The target is a DUF2218 domain-containing protein from Actinomycetes.

Target sequence: MLTAETQIPTDLASRYLTQLCRHATAVATAGHRFRPHAGGDTPIRDVHPSAEASDTSGVIRFGPWGRCTLEAAATTLTVRVEAVDQEKLSRIQDIITHDLHRFGGREHPTVTWPEPAAPGTGATT

Starting nanobody (VHH) sequence: QLQLVESGGGLVQAGGSMRLSCAASRNEIFISSGWHRQAPGKQRELVAKIIGEITKYADSVKGRFTISRDNTKNTVYLQMNSLKVEDTAVYYCAALDSSTYQTYWGQGTQVTVSS

Predicted structure:
Amino acid sequence: MLTAETQIPTDLASRYLTQLCRHATAVATAGHRFRPHAGGDTPIRDVHPSAEASDTSGVIRFGPWGRCTLEAAATTLTVRVEAVDQEKLSRIQDIITHDLHRFGGREHPTVTWPEPAAPGTGATT
Amino acid sequence: QLQLVESGGGLVQAGGSMRLSCAASRNEIFISSGWHRQAPGKQRELVAKIIGEITKYADSVKGRFTISRDNTKNTVYLQMNSLKVEDTAVYYCAALDSSTYQTYWGQGTQVTVSS
């Protein structure tokens, strides 16, 4: 499993956590609820996400791709991604980055995914 | 059914410029949109990607290619400058749909750079 983490400074961490998990649930149940369509059903998808959340923690599962873990603190939203390969890791990161930017409204939260530090004498995350 | 349609390919002289367009057949919200290319006998590779306002480029095109998006036209562009013979490939548009998490691919457009 490959991993990535971002920490997003915000006073709205619980709101973003809730919105991310609700959107993943809507994607999983899409047929007529939140989908724009011209009168047909969506074909079978590559992934059916699921989510579980409280006010301060949540998990979004992306089936065989991996999962996303969320932690909401007073001034920080922490998002950790685990994925089976680099392509799936990038895809989940893109989903989270886009959805947070879209949900952020006027706050416009900036999401950056730090590269893991190279192996060496210093300890980092 | 959502379709992505590339246009703008063709023959161009080395050192020249070309702009590719990718239009979506419906007004969808895409998580990411981008361009890949495949030269004969090679694997398909990422060229450029846009996620919201963030852009990413392959090292081989950095400084020469620019990806951009016009949301009013549901169209993504790839401006290719200082073209090299090595840029010759079929270029494919790809987009990750926000409401389905499915990636859609265009049919491809040929770009040929002559020396």

Every structure and outcome below comes from computational prediction, and none from an assay.

## Mutant 1: S32Y, Y101M

Together, S32Y and Y101M are predicted to impair binding severely relative to the starting design, which remains the reference. Binder S32 in CDR1 only grazes target D94, but Y101 in CDR3 nestles among target H23, V27, P49, F62 and I95. Methionine may fill this largely nonpolar site less well than a ring, or the new tyrosine may crowd CDR1. The mutant cannot be placed reliably on the target, so both explanations stay open.

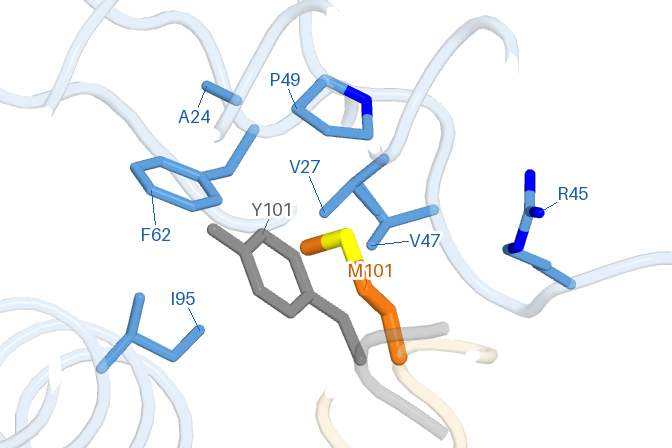
Y101M, overlaid on the reference pose, with the old side chain gray, the new one orange and target residues including V27, P49, F62 and I95 blue. Dashes in these pictures mark polar contacts in a single prediction; the text goes by what most predictions agree on, which may be fewer bonds.

## Mutant 2: S99W

S99W is predicted to improve binding, and this mutant becomes the reference. The CDR3 serine only brushes target V27 and R45, whereas tryptophan lies against target A30, G31, F34 and R35 and forms a backbone hydrogen bond with R45. The broad ring plausibly buries surface that serine cannot reach. The pose also shifts, adding contacts such as binder I51 with target H98, so the benefit need not be wholly local.

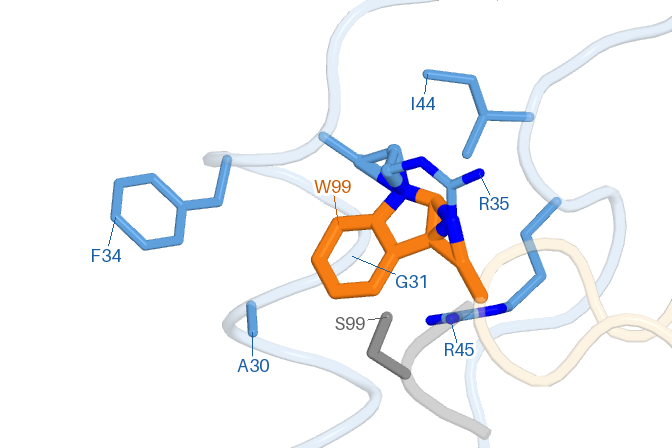
S99W with target A30, G31, F34, R35 and R45.

## Mutant 3: I51T

With I51T, predicted binding is reduced, and the reference keeps isoleucine. This CDR2 side chain spans D94, T97 and H98 on a target helix, while threonine retains only D94. The backbone hydrogen bond between binder Y101 and target R91 also disappears. A shorter, more polar residue apparently covers this helix less well.

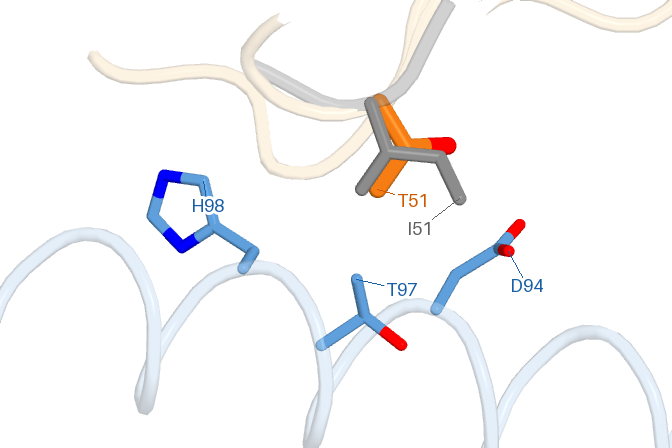
I51T beside target D94, T97 and H98.

## Mutant 4: I51K, G52L, S98Y, T100Q

Combining I51K, G52L, S98Y and T100Q gives a large predicted loss, and none is kept. Lysine puts a charge where binder I51 meets the target helix. The other mutations enlarge residues that make only glancing contact, G52 with target H98, and S98 and T100 with target R45. Charge or crowding could be responsible, but there is no dependable model of this complex to tell them apart.

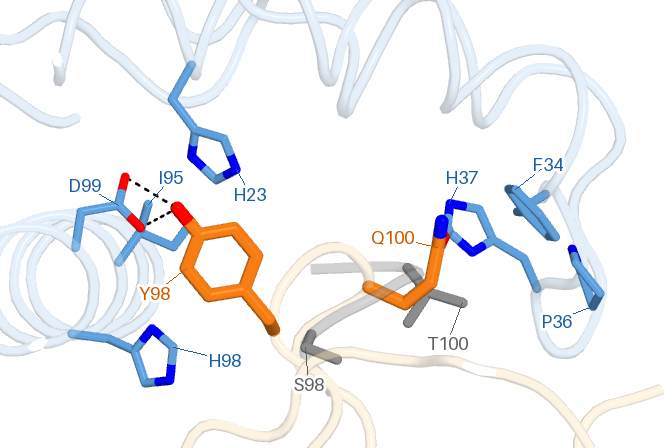
T100Q and S98Y with target residues including H23, F34, I95 and H98.

## Mutant 5: G52V, W99A

The pair G52V and W99A is predicted to stabilize the complex greatly, giving a new reference. In CDR2, valine rests against target H98 and H101, where glycine offers almost no contact. In CDR3, alanine gives up the tryptophan's contacts and merely skims target V27.

The nanobody also shifts. Binder S32 loses its hydrogen bond to target D94, while binder S98 and Y101 engage target H23 and binder L96 meets target I95. The valine, the new seating or both may outweigh the lost tryptophan contacts. A residue that helps at one stage can thus prove dispensable later.

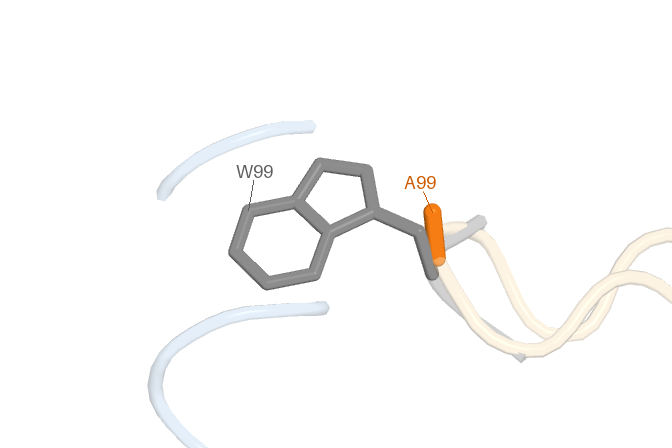
W99A, with the old binder laid onto the new pose and no target residue near enough to draw.

## Mutant 6: I54Q, A99W

I54Q with A99W is predicted to destabilize the complex markedly, so the reference stands. Binder I54 in CDR2 hardly reaches target T97, and glutamine adds a hydrogen bond to the backbone of target V111. The restored tryptophan only grazes target V27 and A30, without recovering its earlier packing. These contacts do not explain so large a loss.

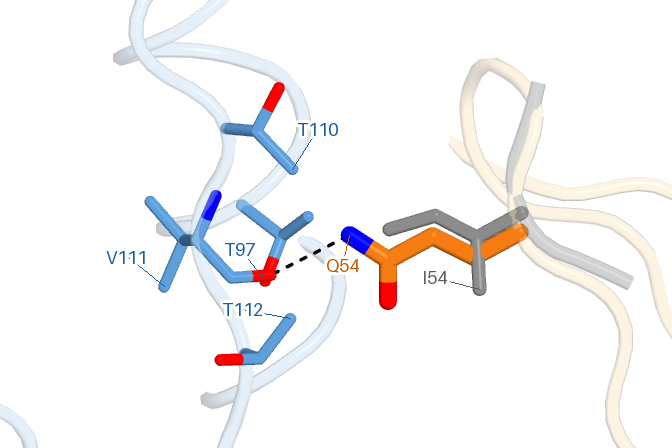
I54Q with target T97, T110, V111 and T112.

## Mutant 7: I29V, L96F, T100N, Q102A

The set I29V, L96F, T100N and Q102A yields a predicted gain, and all four pass into the reference. Binder V29 in CDR1 turns a marginal contact with target R102 into closer packing. In CDR3, F96 keeps the leucine's contacts with target R91 and I95 and extends to D46 and W65. Binder N100 stays peripheral, and A102 gives up the glutamine's packing against target R45.

Nearby, binder Y101 and T103 gain backbone hydrogen bonds with target D46, although Y101 loses its packing with target H23 and W65. Binder K49 also gains a hydrogen bond to target S90. A larger ring at 96 and a smaller residue at 102 may let CDR3 settle along the target loop, but no single mutation can be credited.

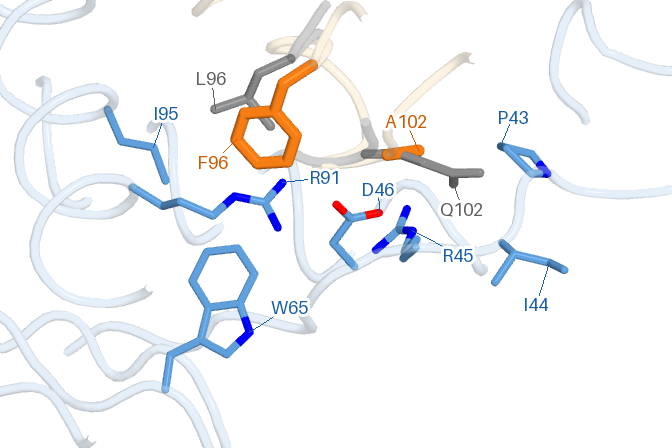
L96F and Q102A with target residues including R45, D46, W65, R91 and I95.

## Mutant 8: V52H

V52H leaves predicted binding about the same, and valine is retained. Histidine keeps the contact with target H101 and adds a hydrogen bond to it, but loses the packing against target H98. The polar gain and the lost surface may roughly cancel.

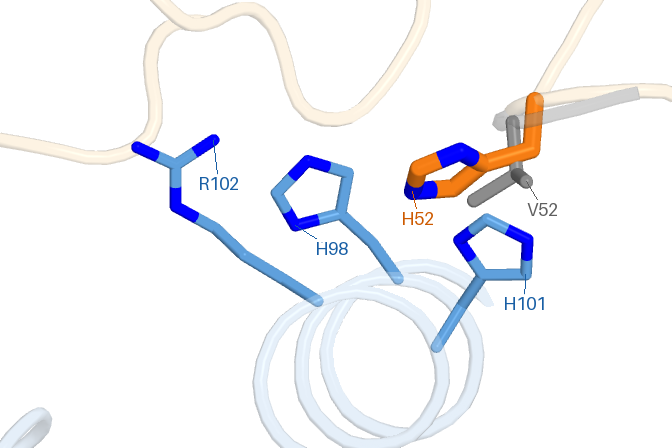
V52H beside target H98, H101 and R102.

## Mutant 9: N100L

After N100L, predicted binding is essentially unchanged, so the reference keeps asparagine. Binder N100 sits loosely near target V27, A30, R45 and V47. Leucine leans on target F34 and makes a backbone hydrogen bond with R45. These additions bring no clear benefit, suggesting that this position contributes little.

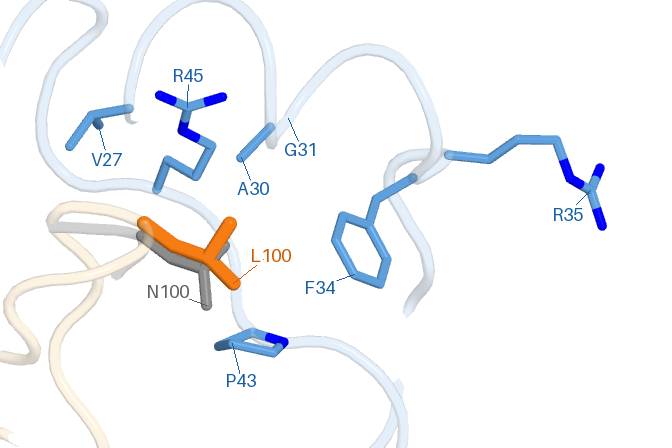
N100L with target residues including V27, A30, F34 and R45.

## Mutant 10: I31H

I31H is predicted to impair binding severely and is discarded. In CDR1, isoleucine fits against target D94, I95 and H98, while histidine reaches only H98. Binder V29 also loses target R102, and binder F96 loses target D46 and R91. A flat, polar ring seems a poor substitute for a branched hydrocarbon on this helix, with effects that spread as far as CDR3.

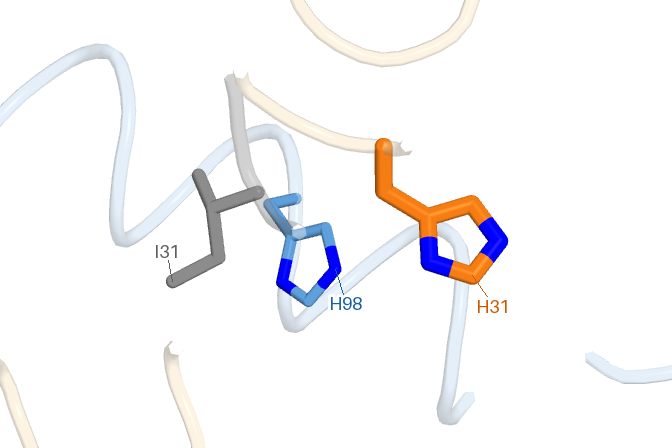
I31H near target H98, with the old binder laid onto the new pose.

## Mutant 11: F30L, I31M, I51T, I54F

With F30L, I31M, I51T and I54F, predicted binding is sharply reduced, and the reference is unchanged. Binder L30 loses the phenylalanine's faint contact, M31 keeps only target H98, and T51 no longer rests on target D94. In a shifted pose, binder F54 meets target Q86 and S90, and the salt bridge from binder K49 moves from target D94 to E87. The thinner packing at 31 and 51 echoes mutants 10 and 3, making those positions likely contributors.

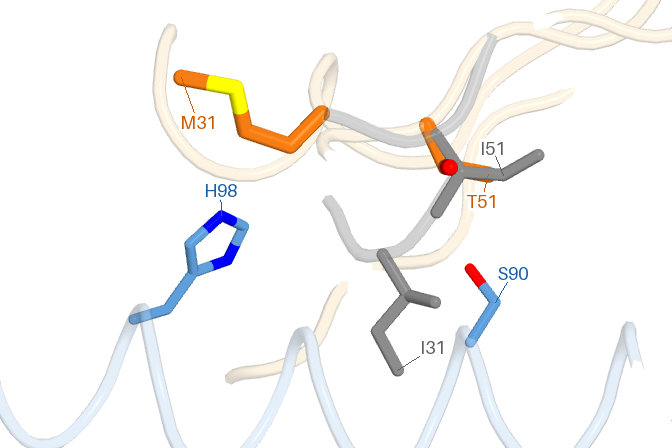
I31M and I51T near target S90 and H98, with the old binder laid onto the new pose.

## Mutant 12: K56Y, S98Y

K56Y and S98Y bring a large predicted loss, and neither is carried forward. Binder K56 in CDR2 forms a salt bridge with target D94, which uncharged tyrosine cannot replace. Binder Y98 keeps the backbone hydrogen bond to target H23 and lies against target H23 and H98, but lacks the serine's additional hydrogen bond. The added aromatic surface apparently fails to compensate for the lost polar interactions.

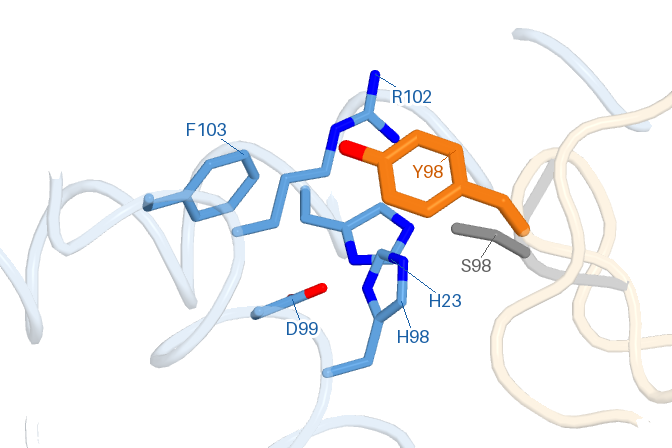
S98Y with target H23, H98, D99, R102 and F103.

## Mutant 13: S98G, Y101W

Introducing S98G and Y101W is predicted to destabilize the complex greatly, so both are dropped. Glycine loses the serine's hydrogen bonds to target H23. Tryptophan occupies much the same nonpolar site as binder Y101, but the pose shifts and the backbone pairing with target D46 is lost. A looser loop, an oversized ring or both could account for this.

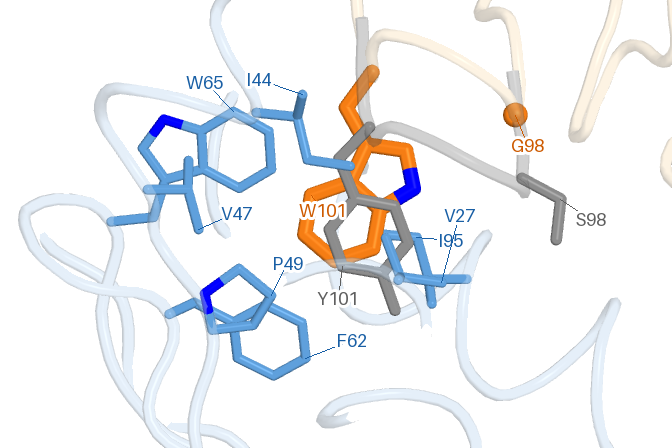
Y101W and S98G with target residues including V27, P49, F62, W65 and I95.

## Mutant 14: V29T, I31D, I51M, Y101V

Predicted binding falls steeply with V29T, I31D, I51M and Y101V, and the reference holds. No trustworthy pose emerges, so only the old contacts offer guidance. Aspartate at binder position 31 would put a negative charge beside target D94, and valine at 101 is probably too short to fill the tyrosine's site. The mutations at 29 and 51 may also disturb packing against target R102 and D94.

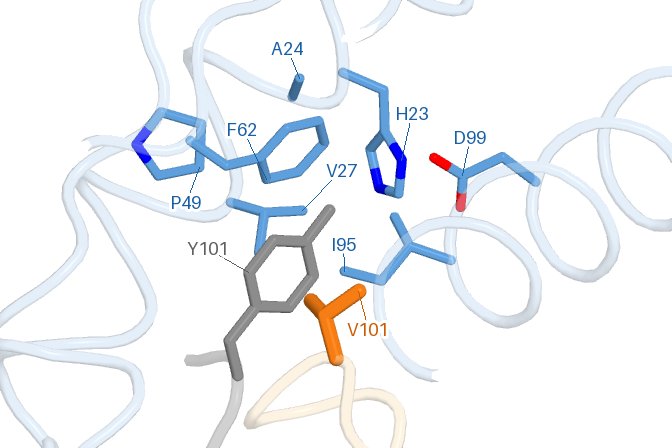
Y101V with target residues including H23, V27, P49, F62 and I95.

## Mutant 15: F30H, K49A, N100D, A102W

Jointly, F30H, K49A, N100D and A102W are predicted to impair binding severely, and none is adopted. Alanine cannot reproduce the salt bridge to target D94 or the hydrogen bond to S90 made by binder K49. The other positions make only light contact in the reference, though tryptophan at 102 could crowd the target loop from P43 to D46. The mutant's placement is too uncertain to confirm either cause.

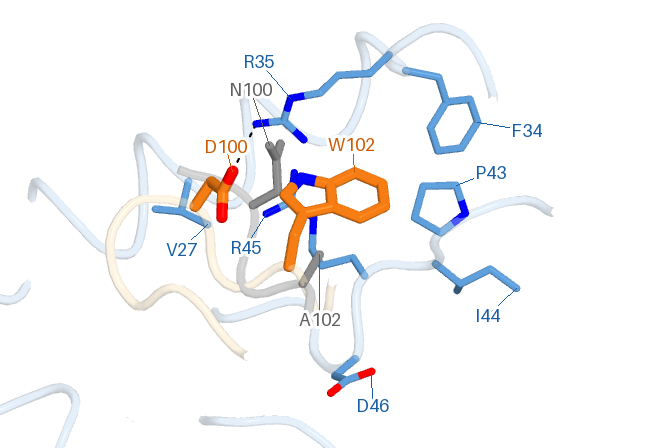
A102W and N100D with target residues including F34, P43, I44, R45 and D46.

## Mutant 16: I51R, Y101A

I51R plus Y101A produces a large predicted loss, leaving the reference in place. Alanine removes the ring that sits among target V27, V47, P49, F62 and I95. Arginine could in principle pair with target D94, the neighbor of binder I51, but the mutant has no reliable pose in which to check. Emptying the tyrosine's site is a plausible cause, though it is not isolated here.

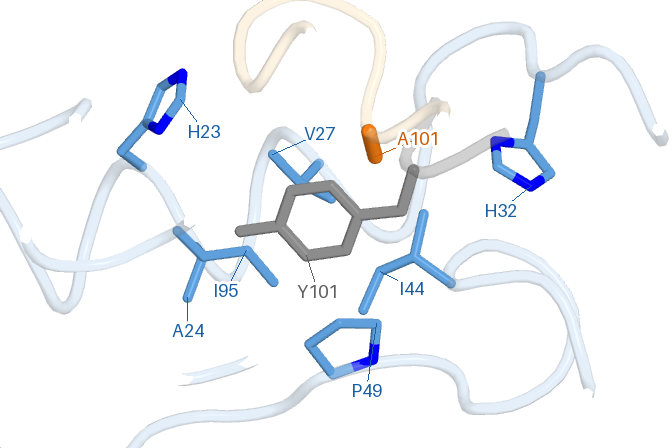
Y101A with target residues including H23, V27, P49 and I95.

## The best design and what the target favors

Mutant 7 is the best design overall, with predicted binding greatly improved over the start. Its net mutations are I29V, G52V, L96F, S99A, T100N and Q102A.

Final sequence: QLQLVESGGGLVQAGGSMRLSCAASRNEVFISSGWHRQAPGKQRELVAKIIVEITKYADSVKGRFTISRDNTKNTVYLQMNSLKVEDTAVYYCAAFDSANYATYWGQGTQVTVSS

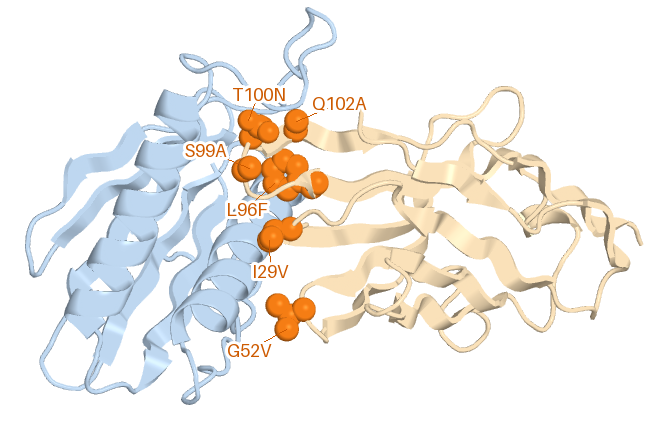
The final complex, with the target pale blue, the binder pale orange and the side chains that differ from the start as orange spheres.

Along the target helix from S90 to R102, the predictions favor branched, nonpolar binder side chains. Single mutations support I31 and I51 most directly, while V29 and V52 extend the covered surface, and histidine serves about equally at 52. The favored design also pairs binder K49 and K56 with target D94.

In CDR3, the predictions favor Y101 in the nonpolar site around target V27, P49, F62 and I95, with binder F96 alongside at target W65. Hydrogen bonds complete the fit, from binder S98 to target H23 and from binder Y101 and T103 to target D46. Every mutant replacing binder K49, K56, S98 or Y101 fares much worse, though always alongside other mutations. Position 100 accepts asparagine or leucine, and alanine suffices at 99 and 102.

The predictions argue against polar replacements at binder positions 31 and 51, against removing the lysines that face target D94, and against adding bulk at the cost of the hydrogen bonds that seat CDR3.